# Reshaping a nanobody against a DUF1905 domain-containing protein

The surface this nanobody covers on its target, a bacterial DUF1905 domain-containing protein, consists of beta strands bearing tryptophans and phenylalanines, bordered by loops with glycine, serine and lysine. All structures and binding changes described here come from computation rather than laboratory measurement.

Target sequence: MQTSSSHEAHSFGFTGEVWRWESEKASWFFVTLPIETAEQIRFFFPLRRGFGSIPVQVQIGSSCWKTSIFPDKKSGSFILPLKAPVRTKEGFGEGDDISVEVTVSP

Starting binder: QVQLQESGGGLVQAGGSLRLSCAVSGITFSDYDMYWYRQAPGKQRELVAIIDDKGSPFYADSAKGRFTISRDNTKNTVYLQMDNLKPEDTAVYYCNAEYGIDAYWGQGTQVTVSS

The two are predicted to dock like this:
Amino acid sequence: MQTSSSHEAHSFGFTGEVWRWESEKASWFFVTLPIETAEQIRFFFPLRRGFGSIPVQVQIGSSCWKTSIFPDKKSGSFILPLKAPVRTKEGFGEGDDISVEVTVSP
Amino acid sequence: QVQLQESGGGLVQAGGSLRLSCAVSGITFSDYDMYWYRQAPGKQRELVAIIDDKGSPFYADSAKGRFTISRDNTKNTVYLQMDNLKPEDTAVYYCNAEYGIDAYWGQGTQVTVSS
């Protein structure tokens, strides 16, 4: 049920290329949000500025889950981690383009 | 009641080491991804490291090669070993626990690195 108290939640759709971060002990996979998407998130949720991460709900294909996006100095945007169960279920990996919907709540 | 309590901060000379701990109670710790963040005066809070529920670590560029995150699920504790400390590492360090929509923060521990 939607009420006026929750009308500020907003969804942002984008495509991005999956990239890999690697160390001796682990690989992590990410997608970087386009800069215009990051600017929209900052515009709609200015009270989220100053935090190290923003909690989000993510939809990719049939997978829907909750995680956080993290500011990334190199891009000026956010990075979204892509955990192994989602990558396996949806059949994507490093170098693939994916369509993502991110929902931010106030 | 959920509690995250950081410890292990303090004053250290450049080139030194500190080990931070964050003891967690009131949750099923093994389900949670654990995070270390830091915030220097006048700066935004920034991610330092993540360790997921499977023990797989991730490091921000500022931490890679110098810091090591680990967890001990039998003690409900996450650690940050900080080596080769620099004055730029001076900050309040925060522990954070996340699972689904649940997110919990500690009160922080001060790390001060003198040159």

Residues are numbered sequentially along each chain, not by an antibody scheme. Each variant is made from the running best, initially the starting binder, and compared with it.

## CDR2 and the aromatic patch

I50V shortens the binder's Ile50, a CDR2 residue resting against the target's Trp28 and Phe70. The predicted effect on binding is strongly unfavorable, so the starting binder stays. No reliable bound arrangement emerges, leaving no new contacts to inspect. Losing a methyl group may loosen the fit against the two rings.

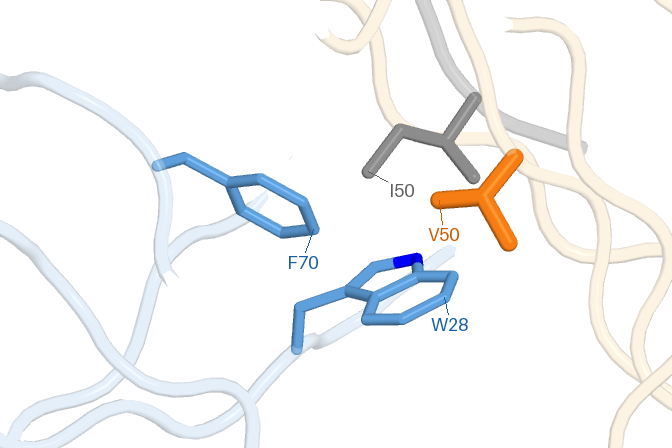
I50V beside the target's Trp28 and Phe70, with the old side chain gray, the new one orange and target residues blue. Here and below, any dashes link polar atoms that lie close in one sampled model; the text goes by what most predictions agree on, which may be fewer bonds.

I50R+F58L changes the same isoleucine along with the binder's Phe58, which lies against the target's Trp21, Trp28 and Phe30. The modelled interaction suffers greatly, and the binder cannot be placed with confidence. Burying a charge and removing a ring could both be costly.

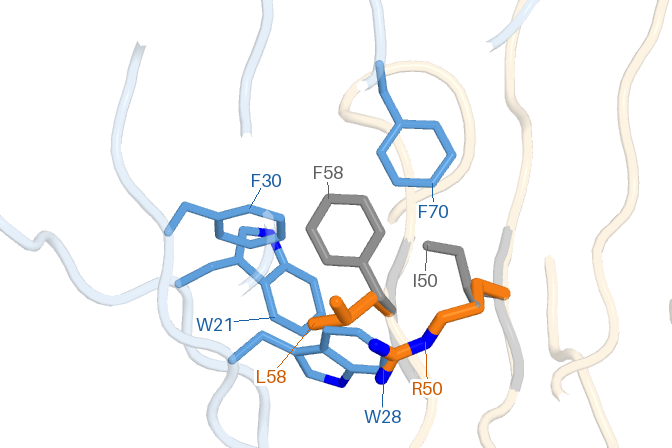
I50R+F58L overlaid on the earlier pose, with the target's Trp21, Trp28, Phe30 and Phe70.

I50V+F58L puts smaller hydrophobic side chains at the two positions facing those four target aromatics. This variant is predicted to bind far more loosely, again without a dependable pose. Since I50V alone already fares badly, the leucine's share is unclear.

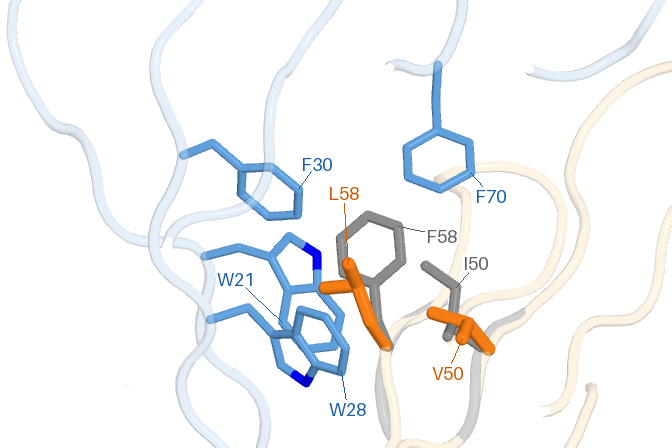
I50V+F58L superimposed on the earlier pose, near the target's Trp21, Trp28, Phe30 and Phe70.

F58V+Y59F replaces the binder's Phe58 ring and removes the hydroxyl from its Tyr59; both residues touch the target's Trp21. With this pair, the binder is expected to hold the target much less avidly. Its placement is uncertain, but valine is plausibly too short to span the three target rings that phenylalanine reaches.

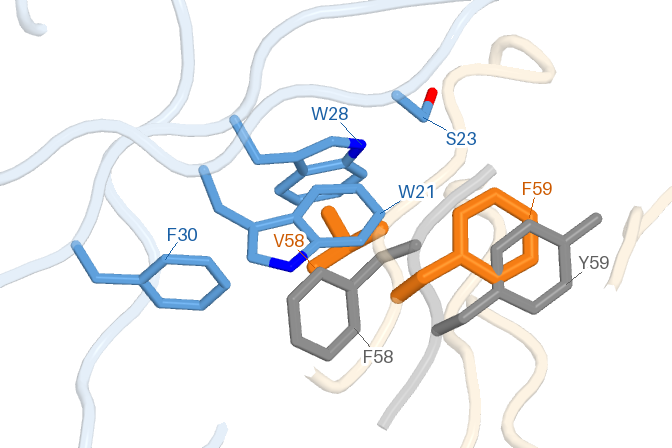
F58V+Y59F with the target's Trp21, Trp28 and Phe30.

S56T+P57A+F58Q alters Phe58 and the two binder residues before it. Ser56 hydrogen-bonds to the target's Trp28, while Pro57 makes a backbone hydrogen bond with that tryptophan and leans on the target's Ala26. The computed verdict is sharply reduced binding, and the starting binder remains the running best. No convincing complex forms in the model, perhaps because glutamine suits the aromatic patch poorly or because the backbone loses proline's rigidity.

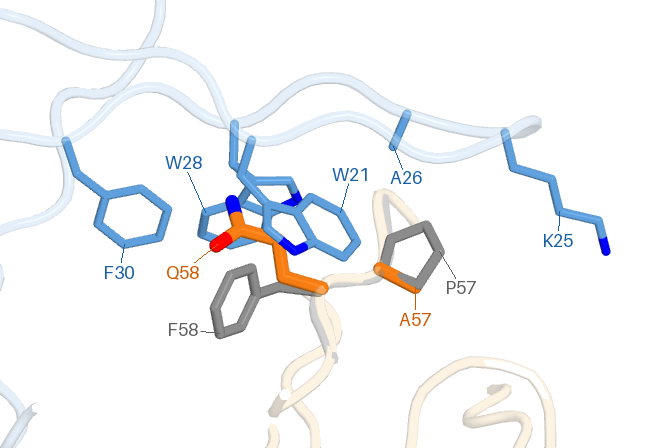
P57A and F58Q laid onto the earlier pose, with the target's Trp21, Ala26, Trp28 and Phe30.

## Around the target's Phe70 and Lys66

Y35L+I50V+I101S involves all three CDRs. The binder's Tyr35 touches the target's Phe70, its Ile50 touches that ring and the target's Trp28, and its Ile101 rests on the target's Lys66. Introducing these changes raises predicted affinity, and the variant becomes the running best.

Leu35 and Val50 keep their predecessors' partners, while Ser101 only grazes the target's Pro55 and Lys66. The binder's Tyr37 and Phe58 gain contacts with the target's Pro71 and Ile79, respectively. I50V is damaging alone, so its effect evidently depends on its companions. One possibility is that a smaller residue at binder position 35 lets the surfaces settle together differently.

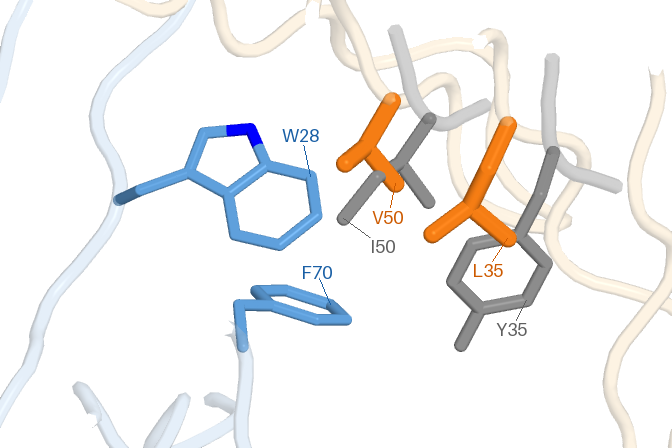
Y35L and I50V beside the target's Trp28 and Phe70.

S101Y puts a large ring in place of the binder serine that skims the target's Pro55 and Lys66. The predicted effect on binding is essentially null, so serine stays. Tyrosine does pack against the target's Pro55, Val56 and Lys66, a reminder that added contact need not improve a design.

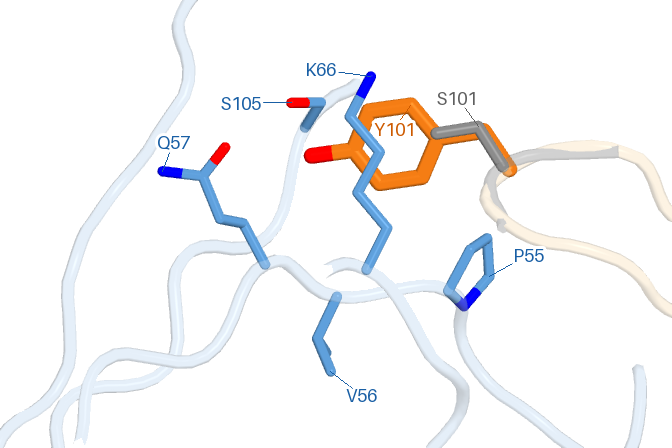
S101Y with the target's Pro55, Val56 and Lys66.

D33E+L35Y+S56A lengthens the binder's Asp33, which forms a salt bridge with the target's Lys83, and restores tyrosine where Leu35 meets the target's Phe70. It also trims Ser56, now only brushing the target's Ala26 and Trp28. The modelled interaction suffers, and the variant is set aside.

All three positions keep their contacts, while the binder's Asp52 gains a salt bridge to the target's Lys83 and its Pro57 reaches the target's Lys25. These contacts do not explain the decline, though tyrosine's bulk is a suspect.

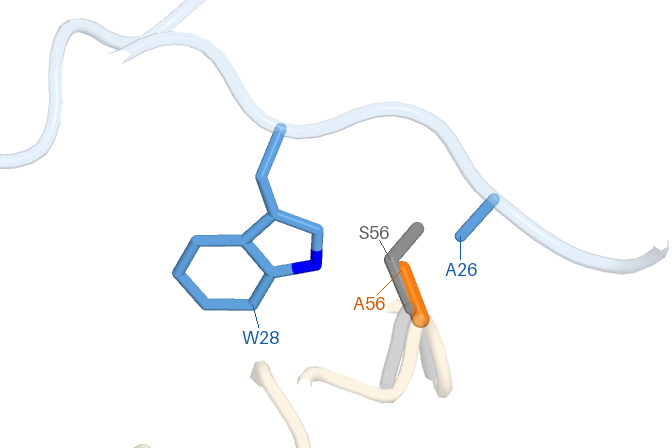
S56A near the target's Ala26 and Trp28.

L35Y+S101L again replaces the leucine on the target's Phe70, this time with a hydrophobic substitute for the serine near the target's Lys66. This binder is predicted to bind far more loosely than the running best and has no trustworthy pose. It closely resembles the lone I50V variant, suggesting that Tyr35 and Val50 make a poor pair in the binder.

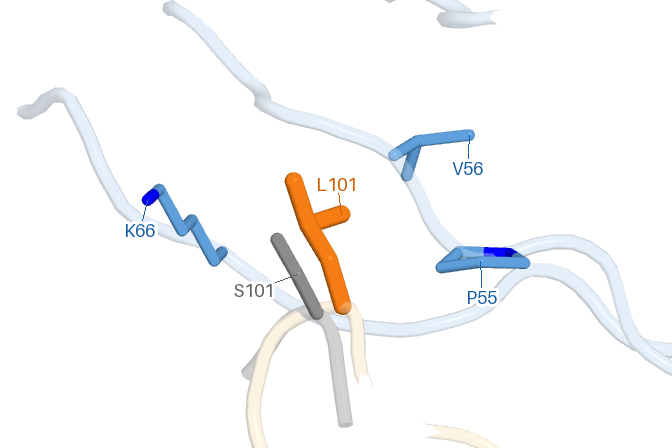
S101L with the target's Pro55, Val56 and Lys66.

## Along the target's Trp21 and Trp28

D52S+F58L+Y59T shrinks three binder side chains. Asp52 lies against the target's Trp28, Tyr59 against its Trp21, and Phe58 against both plus the target's Phe30 and Ile79. With these changes, the binder is expected to bind much less avidly. The model finds no secure placement, possibly because too much packing surface disappears at once.

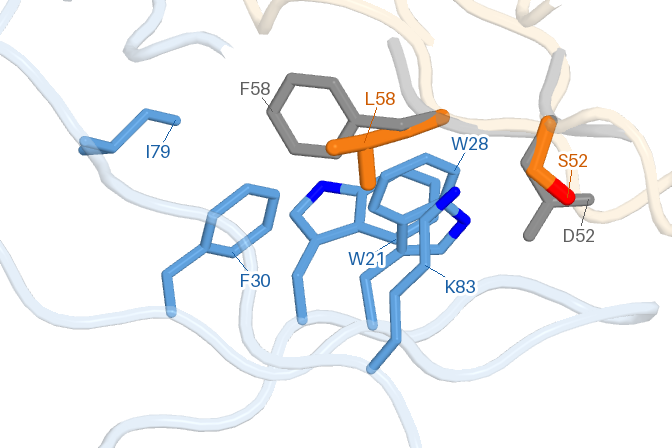
D52S and F58L overlaid on the earlier pose, with the target's Trp21, Trp28, Phe30, Ile79 and Lys83.

F58Y+Y59M adds a hydroxyl to the binder's ring in that same cluster and swaps its neighbor on the target's Trp21 for methionine. The computed verdict is improved binding, and both changes carry forward.

Tyr58 packs against the target's Trp21, Trp28 and Phe30. Met59 keeps the contact with the target's Trp21 and adds a backbone hydrogen bond to it. Retaining the ring while adjusting the adjacent backbone may account for the gain, although neither change is tested alone.

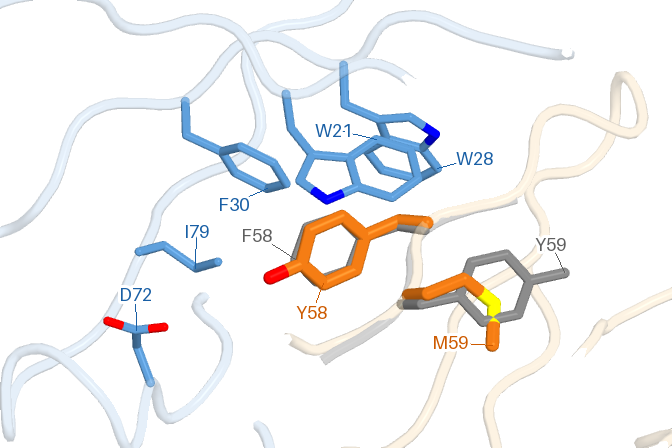
F58Y+Y59M among the target's Trp21, Trp28, Phe30, Asp72 and Ile79.

V50I returns isoleucine to the spot where the binder's valine touches the target's Trp28 and Phe70. Introducing it raises predicted affinity, giving a new running best. Its partners are unchanged, while the binder loses Tyr37's hydrogen bond to the target's Ser53 and Leu47's contact with the target's Phe70. Isoleucine now outperforms valine in two backgrounds, probably because it fills the space beside the rings better.

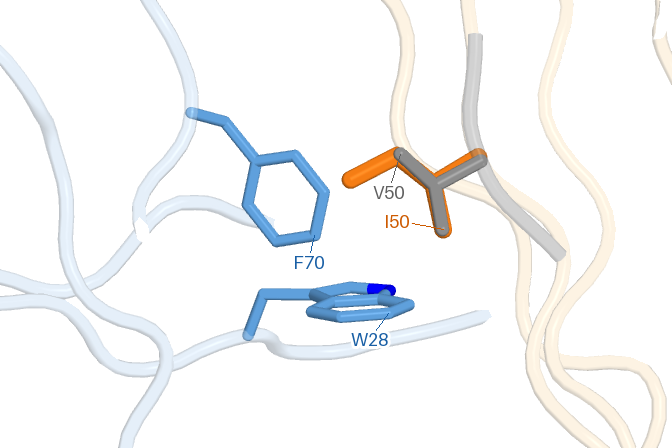
V50I beside the target's Trp28 and Phe70.

## CDR1, CDR2 and the target's Lys83

D31I+D33E+L35M changes the binder's CDR1. Asp31 has no consistent target contact, Asp33 pairs with the target's Lys83, and Leu35 sits on the target's Phe70. The predicted effect on binding is favorable, and all three changes join the running best.

Ile31 still lacks a steady partner, Glu33 keeps the salt bridge, and Met35 keeps the ring contact. Elsewhere, the binder's Leu47 regains the target's Phe70, its Asp52 forms a salt bridge with the target's Lys83, and its Trp105 meets the target's Gly52. Flexible methionine may allow a closer fit, but the credit cannot be divided.

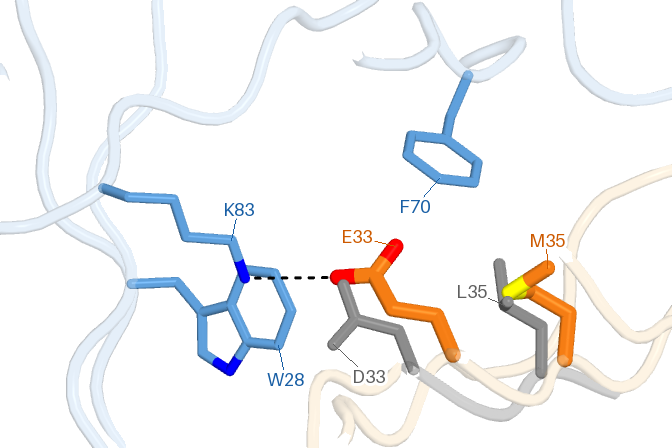
D33E and L35M with the target's Trp28, Phe70 and Lys83.

I50D+D52L+S56Q puts an acid where the binder's Ile50 meets the target's Trp28 and Phe70. It also removes the acid at Asp52, which contacts the target's Trp28 and Lys83, and enlarges the lightly engaged Ser56. The modelled interaction suffers severely, with no credible pose. A carboxylate buried against rings and a lost salt bridge are both plausible causes.

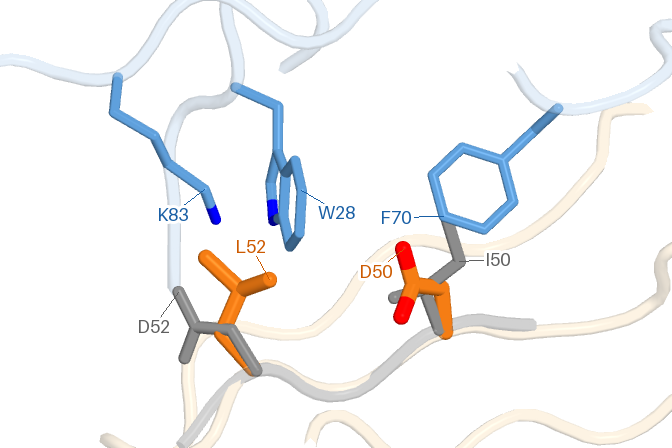
I50D and D52L laid onto the earlier pose, with the target's Trp28, Phe70 and Lys83.

D52N+S56T+Y58N neutralizes the same aspartate and adds a methyl to the same serine. It also replaces the binder's Tyr58, which now touches the target's Trp21, Trp28, Phe30 and Ile79. The variant is predicted to bind far more loosely and cannot be positioned reliably. Asparagine offers neither a charge nor a broad ring, and either loss could matter.

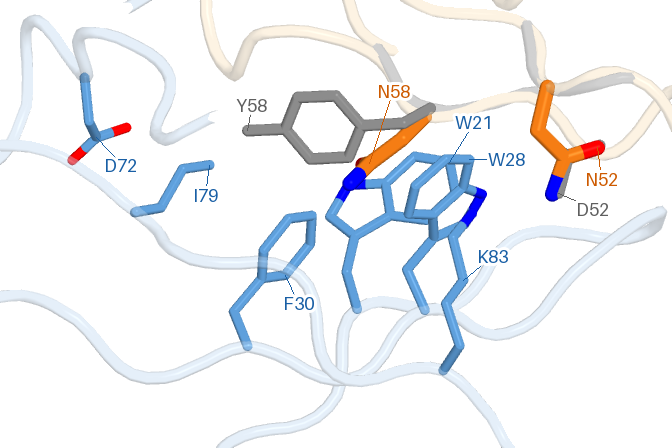
D52N and Y58N superimposed on the earlier pose, with the target's Trp21, Trp28, Phe30, Ile79 and Lys83.

D52S+Y58L also removes the acid facing the target's Lys83, but offers the aromatic patch a leucine in place of tyrosine. With this pair, the binder is expected to bind much less avidly, and its pose is unresolved. Hydrophobicity alone may not replace the ring, though the missing charge clouds that inference.

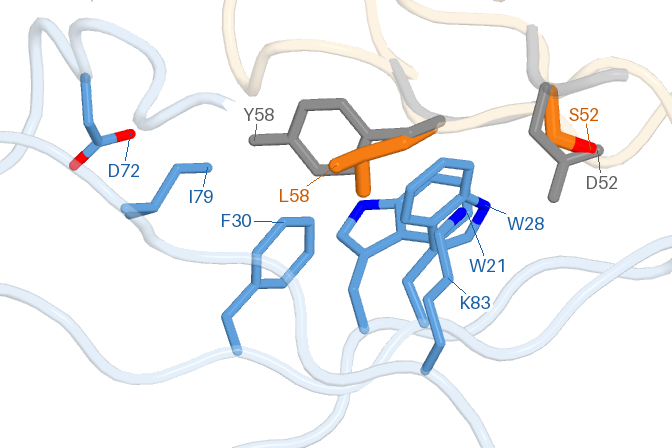
D52S+Y58L overlaid on the earlier pose, with the target's Trp21, Trp28, Phe30, Ile79 and Lys83.

S56A removes the hydroxyl from the binder serine at the fringe of the target's Ala26 and Trp28. The computed verdict is roughly unchanged binding, so serine is retained. Alanine makes the same glancing contacts, suggesting that the hydroxyl contributes little in this background.

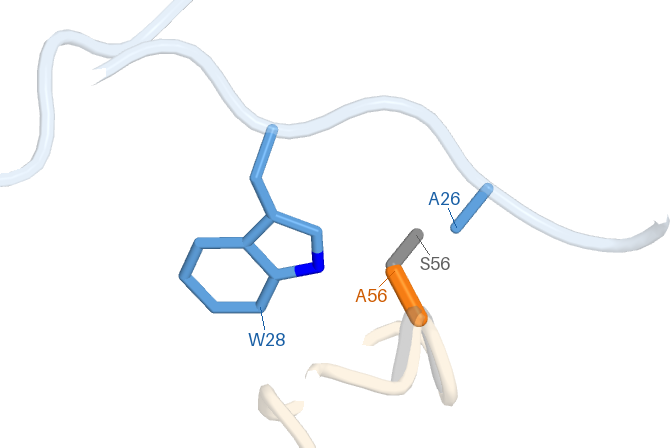
S56A beside the target's Ala26 and Trp28.

## The whole interface

The best design overall carries D31I+D33E+Y35M+F58Y+Y59M+I101S. It is predicted to bind far better than the starting binder, and its interface is modelled with confidence.

Final binder: QVQLQESGGGLVQAGGSLRLSCAVSGITFSIYEMMWYRQAPGKQRELVAIIDDKGSPYMADSAKGRFTISRDNTKNTVYLQMDNLKPEDTAVYYCNAEYGSDAYWGQGTQVTVSS

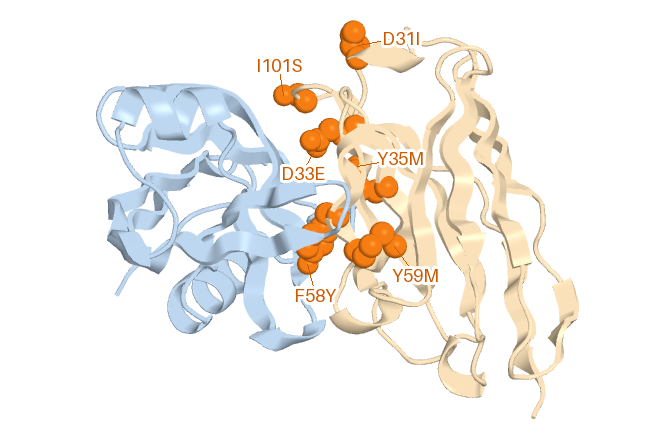
The final complex, with the target pale blue, the binder pale orange and side chains that differ from the start as orange spheres.

The predictions favor a binder whose CDR2 fits closely over the target's aromatic patch. That means isoleucine at position 50, against the target's Trp28 and Phe70, and an aromatic ring at 58, against its Trp21, Trp28, Phe30 and Ile79. Tyr58 paired with Met59 does best among the combinations tried, with binder positions 57 and 59 supplying backbone hydrogen bonds to the tryptophans.

Around this core, the favored designs have methionine or leucine at position 35 on the target's Phe70, and acids at 33 and 52 facing its Lys83. The binder's framework adds support, including Tyr37 on the target's Gly52, Ser53 and Pro71, and a salt bridge from Glu46 to the target's Lys73. Binder positions 56 and 101 tolerate alanine and tyrosine, respectively, without predicted gain.

The predictions argue against shrinking position 50, especially alongside Tyr35. They also disfavor charging position 50, removing the ring at 58 or giving up Asp52, although those three cautions rest on variants with several changes at once.